The starting design is a 63-residue minibinder that lays two helices against a helical surface of ATP synthase protein MI25 from Rhodocollybia butyracea.

Target: MDHAIMNLFIFVLNHIQESVPDSLLMEAKASVILAGTLLAIYFMTRHFHAAALSVPLEDADPHAVERHRQISLREIEISRREDGLAFDELIFTHQKMARFFQRRAAQQMRETAELEKQRDMILRN

Starting binder: MSREELEFAIAIFEIGLAMARELKAEKEAEGTEESKEEAEELQSEIEGFQFLLRFYRRQLARL

Structure prediction before any mutation:
Amino acid sequence: MDHAIMNLFIFVLNHIQESVPDSLLMEAKASVILAGTLLAIYFMTRHFHAAALSVPLEDADPHAVERHRQISLREIEISRREDGLAFDELIFTHQKMARFFQRRAAQQMRETAELEKQRDMILRN
Amino acid sequence: MSREELEFAIAIFEIGLAMARELKAEKEAEGTEESKEEAEELQSEIEGFQFLLRFYRRQLARL
């Protein structure tokens, strides 16, 4: 995993709630949240891909291969039963939430631009 | 998924859930028919965030 990218995202996330409103910070905050959602999709996709393949690092040992396969199949089945989910439903719901963040970011950009216009009008007097 | 990856996803969707709940409360306070429809759509989005948080929290508990 690229620790530098993940550390940067965690750093920005931790500062969002402390956030100091600057116009540039508002755009960066919205972009970071959207990128974080896409990264969460990547982590989940990697998780399901690895579980489906179940290829052990010890390819020469058939006992180890079979144990990893059985564990992976059991984990997939438990996850499906407890979550009531197919992989497609998870992906669809992630995309819905990414669209929510996109709409929210666009609204924030419009509000910021309107406030800057009002401030500029006031300052010209 | 690693603990760090799960905690990252949970943090993202907790922020989204808080944003959706706050916006829903604002729309309900407006009291127009348009804002009521928006609040219902926001309730669906809140349920989406809760669904994803349930999944990720469950994965974290299995570590």

In the first helix, binder F8, I12 and I15 cover a largely nonpolar patch that includes target F9, I10, L13, I33 and G36. In the second, binder F49, F51, L52 and F55 line the stretch from target L85 to F101. Binder E5, E45 and R58 form salt bridges with target R46, R103 and D83, respectively.

All structures and binding outcomes here are computer predictions, with nothing measured. Each step modifies the baseline, the best design so far.

## Step 1: F51M

The F51M variant is predicted to perform better than the baseline. The phenylalanine in the binder's second helix touches target L85, E89, L90 and T93, while methionine keeps only L85 and T93. A flexible chain may fit here more easily than a rigid ring, though the contacts alone do not explain the gain. F51M is carried forward.

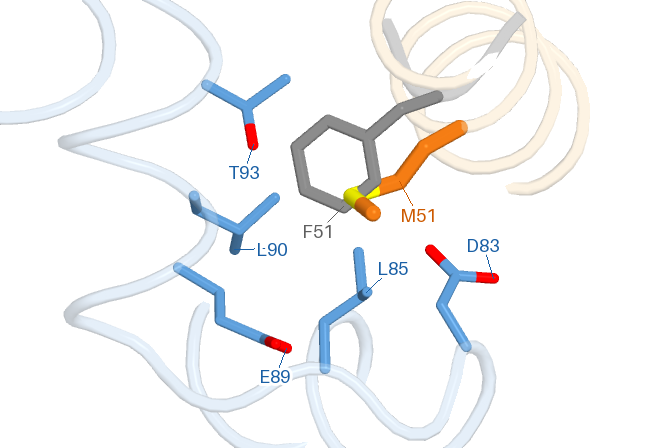
F51M beside target L85, E89, L90 and T93, with the old side chain gray, the new one orange and target residues blue. The close-ups each come from a single predicted structure, whose polar contacts are dashed; the text follows the consensus of the predictions, so the two can differ.

## Step 2: S44L and L52Q

With S44L and L52Q, the predicted interaction is severely undermined, and no reliable binding arrangement emerges. Binder S44 hydrogen-bonds to target K96, which a leucine side chain cannot do. Glutamine puts a polar group where binder L52 meets target T93, H94 and M97. Either could be responsible, and the baseline stands.

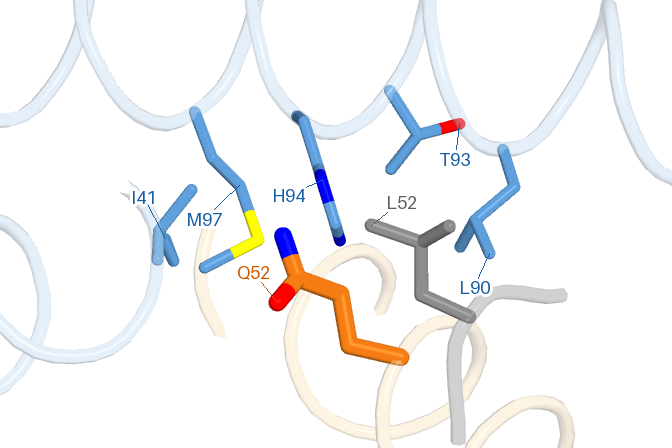
L52Q with target L90, T93, H94 and M97.

## Step 3: L52W and R58K

Together, L52W and R58K are predicted to reduce affinity sharply, leaving the binder's placement uncertain. Tryptophan may crowd the leucine's site by target T93, H94 and M97. Lysine keeps the charge of binder R58 but may reach target D83 less well. Neither is kept.

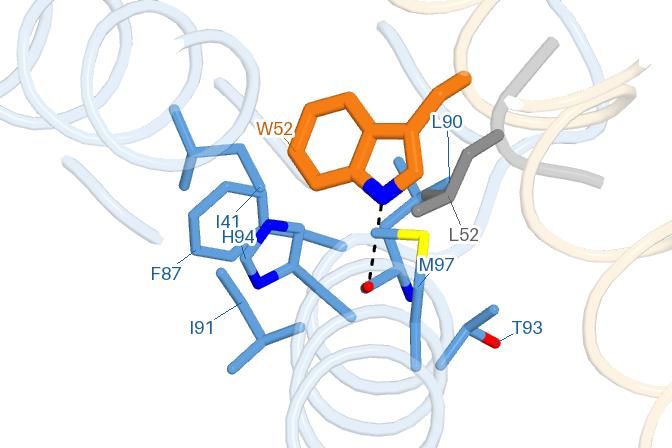
L52W among target L90, T93, H94 and M97.

## Step 4: F49Y

The F49Y interface is modelled as binding worse, without a dependable structure for the complex. Binder F49 rests against target M97, F100 and F101, and the added hydroxyl probably finds little to bond with in that oily cluster. Phenylalanine stays.

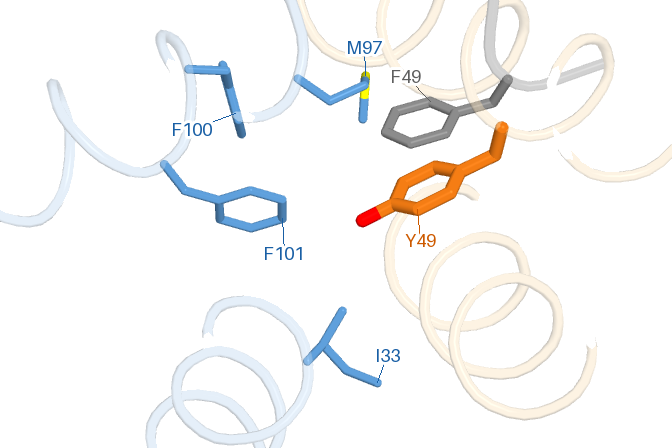
F49Y with target M97, F100 and F101.

## Step 5: F49W

With F49W, the binder is expected to bind less tightly, and its position is again unresolved. Tryptophan brings more bulk and a polar NH to the same cluster. Both results suggest that the site suits a plain phenyl ring, so F49 remains.

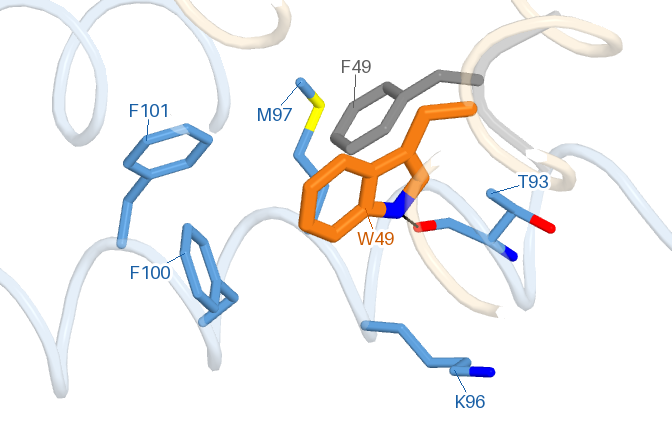
F49W near target M97, F100 and F101.

## Step 6: L52A and Q59H

The variant with L52A and Q59H performs far worse than the baseline in the prediction, with no trustworthy placement. Alanine removes most of the side chain that meets target T93, H94 and M97, while histidine replaces a glutamine touching target S79. Suspicion of binder position 52 grows, but it has not been changed alone. Both are dropped.

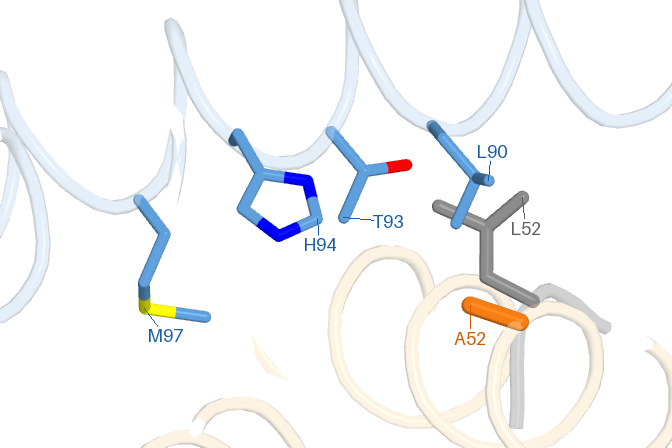
L52A with target T93, H94 and M97.

## Step 7: E45A and Q59R

E45A and Q59R reinforce the predicted interaction. Binder E45 touches target K96, M97 and F100 and pairs with R103, whereas alanine retains only M97. Near the end of the same helix, binder R59 exchanges the glutamine's contact with target S79 for salt bridges to E82 and D83.

A positive charge suits that acidic patch, but the whole binder also shifts, with its M19 leaving target F100 and reaching M26. The credit cannot be divided, and both substitutions join the baseline.

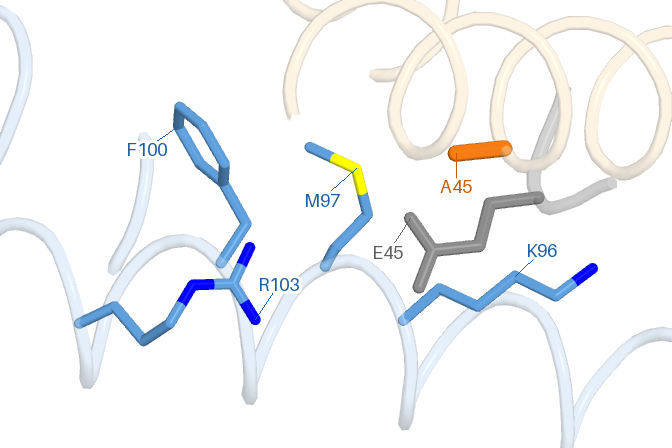
E45A with target K96, M97, F100 and R103.

## Step 8: E4T and F55M

In the model, E4T with F55M is a strongly affinity-reducing change. Binder E4, early in the first helix, touches target H3, while threonine holds no lasting contact. At binder position 55, phenylalanine meets target E82 and A86, and methionine meets L85 and A86. Losing the broad ring may matter, but so may losing the glutamate. The baseline is unchanged.

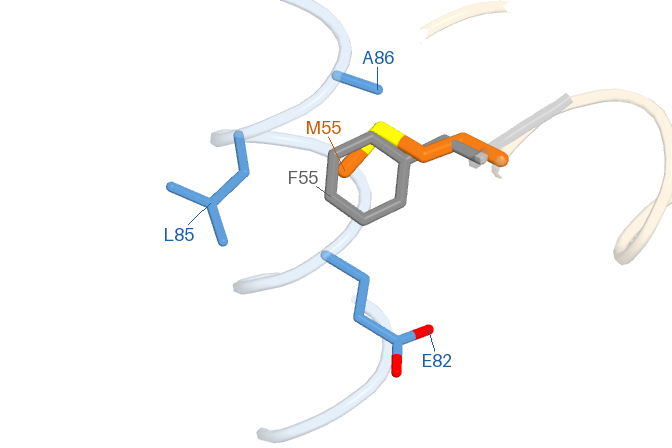
F55M beside target E82, L85 and A86.

## Step 9: E34K and E38D

With E34K and E38D, the interface is computed to bind better. Binder position 34 has no persistent target contact before or after. At position 38, the shorter aspartate keeps the contact with target F100 and adds a salt bridge to R103. That bridge is a plausible cause, although the pair is not separated. Both are carried forward.

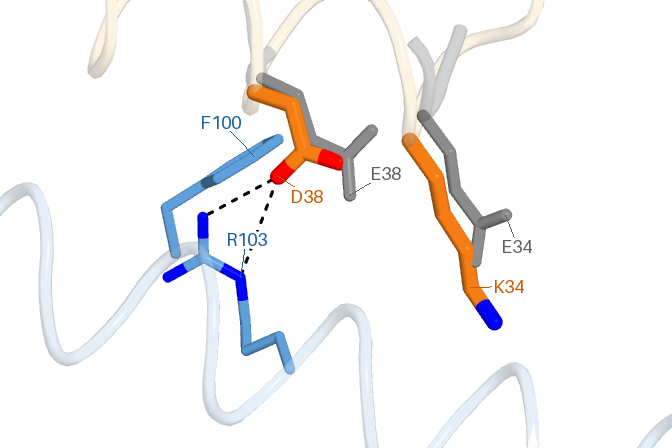
E38D and E34K, with target F100 and R103.

## Step 10: I15A

With I15A, the binder is expected to bind more tightly. Alanine touches target L13 and I33, just as isoleucine does. Nearby, binder I12 gains target T37 and binder F13 gains A40, although the second helix loses contacts with target L85 and A86. The smaller side chain may let the first helix settle more comfortably. I15A enters the baseline.

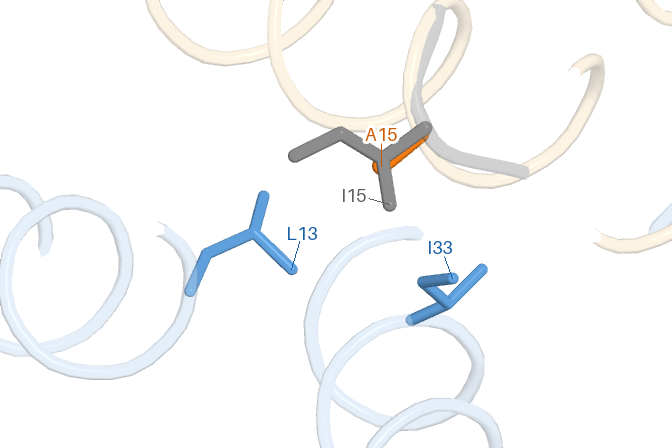
I15A against target L13 and I33.

## Step 11: E4K and M19P

The variant with E4K and M19P is predicted to perform far worse, and it finds no convincing position on the target. Binder M19 spans target M26, K29, A30, I33 and F101. Proline lacks that reach and tends to break helices, making it the likelier cause, though E4K also reverses a charge beside target H3. Both are discarded.

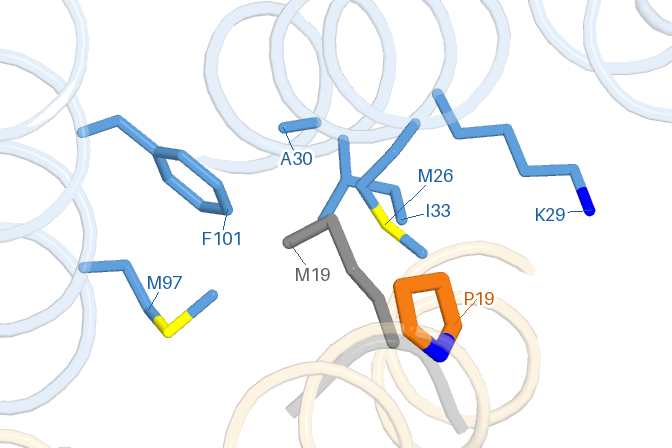
M19P with target M26, K29, A30, I33 and F101.

## Step 12: L23E

L23E badly undermines the modelled interaction. Leucine, late in the binder's first helix, nestles against target M26, F100 and F101. Glutamate gives these up for a salt bridge with target R104, and the binder shifts, its F8 losing target F43. The new charge pair apparently cannot repay the lost hydrophobic contact, so L23 stays.

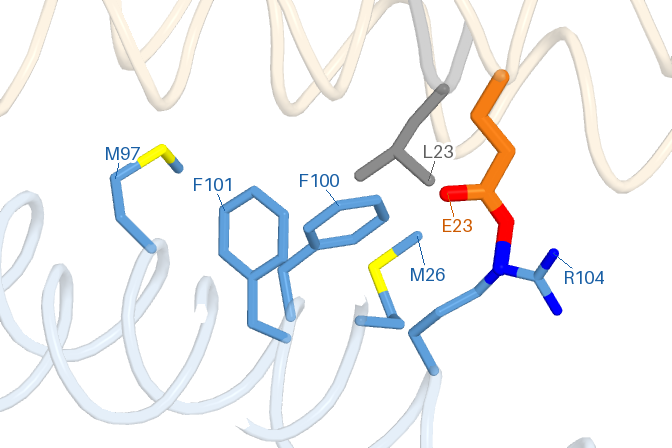
L23E with target M26, F100, F101 and R104.

## Step 13: Y56F

Y56F is predicted to be roughly affinity-neutral. Either ring at this position in the binder's second helix leans on target M44, suggesting that the hydroxyl contributes little in the current arrangement. The baseline keeps tyrosine.

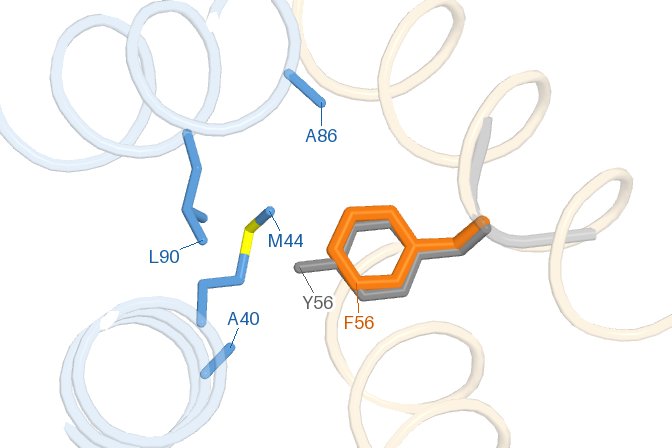
Y56F beside target M44.

## Step 14: G48K and L52K

For G48K with L52K, the interface is expected to bind far worse, and the complex cannot be modelled reliably. Binder G48 only grazes target E89 and T93, while binder L52 now lies against E89 and L90. Lysines might seem to suit E89, but these long, charged chains may be hard to accommodate between closely facing helices. Neither is retained.

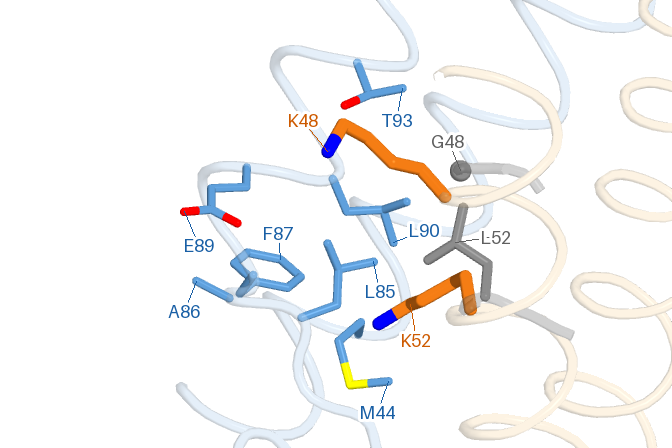
L52K and G48K near target E89, L90 and T93.

## Step 15: I12F

With I12F, the binder is expected to bind much less tightly. Binder I12 fits against target G36 and T37. Phenylalanine loses T37 and spreads across F9, I10, L13, V32, I33 and G36, while binder F13 loses target A40. The larger ring may prop the helices apart, so touching more residues need not mean fitting better. I12 remains.

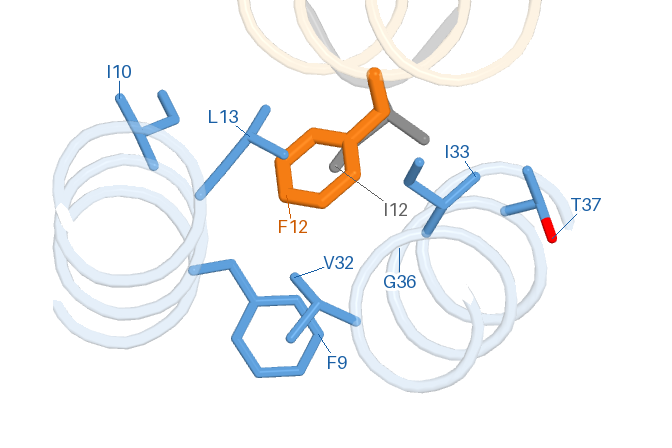
I12F among target F9, I10, L13, V32, I33, G36 and T37.

## Step 16: D38N and M51I

The variant with D38N and M51I performs far worse in the prediction, with its placement left in doubt. Asparagine removes the charge that pairs binder D38 with target R103. Isoleucine puts a stiffer, branched chain where binder M51 meets target A86 and E89. Either could hurt, and both are set aside.

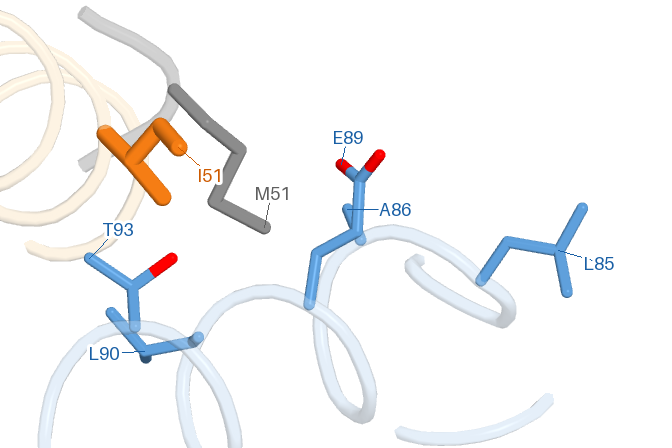
M51I with target A86 and E89.

## Step 17: M19V

M19V leaves the predicted interaction essentially undisturbed. Valine keeps the methionine's contacts with target M26, K29 and I33 but loses A30 and F101. Long reach therefore seems dispensable at this binder position, which suggests that the trouble in step 11 lies with proline's backbone or with E4K. The baseline keeps methionine.

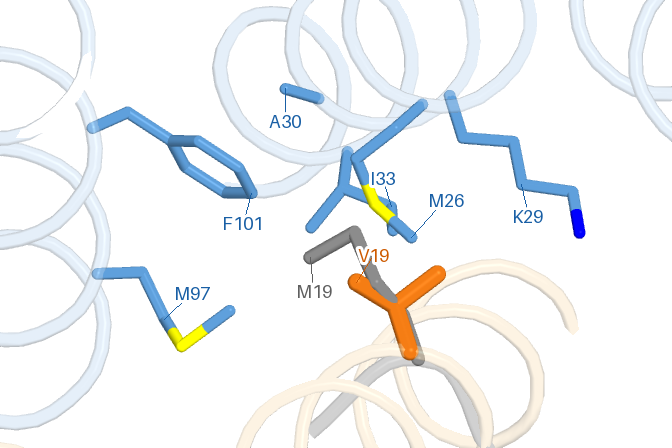
M19V with target M26, K29, A30, I33 and F101.

## The final design

The best design comes from step 10 and carries I15A, E34K, E38D, E45A, F51M and Q59R. It is predicted to bind far better than the start, with a confidently modelled interface.

Final binder: MSREELEFAIAIFEAGLAMARELKAEKEAEGTEKSKEDAEELQSAIEGFQMLLRFYRRRLARL

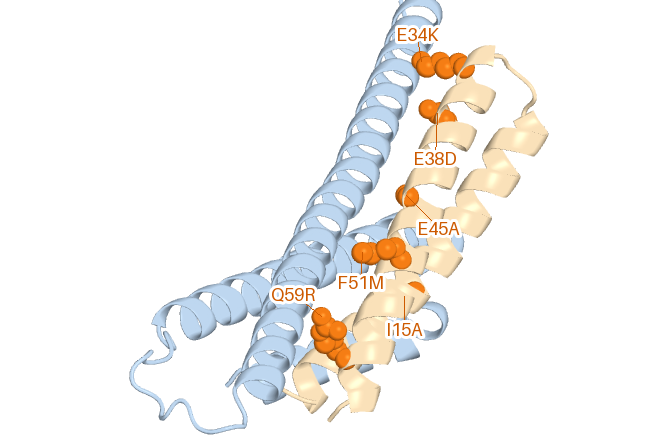
The whole final complex, with the target pale blue, the binder pale orange and side chains that differ from the start as orange spheres.

## What the target wants

The predictions favor hydrophobic side chains of well-matched size. In the binder's first helix, F8 covers the patch around target F9, I10 and F43. Position 12 prefers isoleucine to phenylalanine against target G36 and T37, position 15 prefers alanine to isoleucine, and position 23 prefers leucine to glutamate against target M26, F100 and F101. Position 19 accepts methionine or valine.

In the second helix, the predictions favor phenylalanine at 49 by target M97, methionine at 51, and either tyrosine or phenylalanine at 56. L52 and F55 look worth keeping, although each is replaced only alongside another substitution. Also on paired evidence, the favored design has alanine at 45, aspartate at 38 facing target R103, and arginine at 59 facing target E82 and D83.

The predictions argue against larger rings at 12 and 49, trading hydrophobic contact for a salt bridge at 23 and, less certainly, proline in the first helix or lysines at 48 and 52.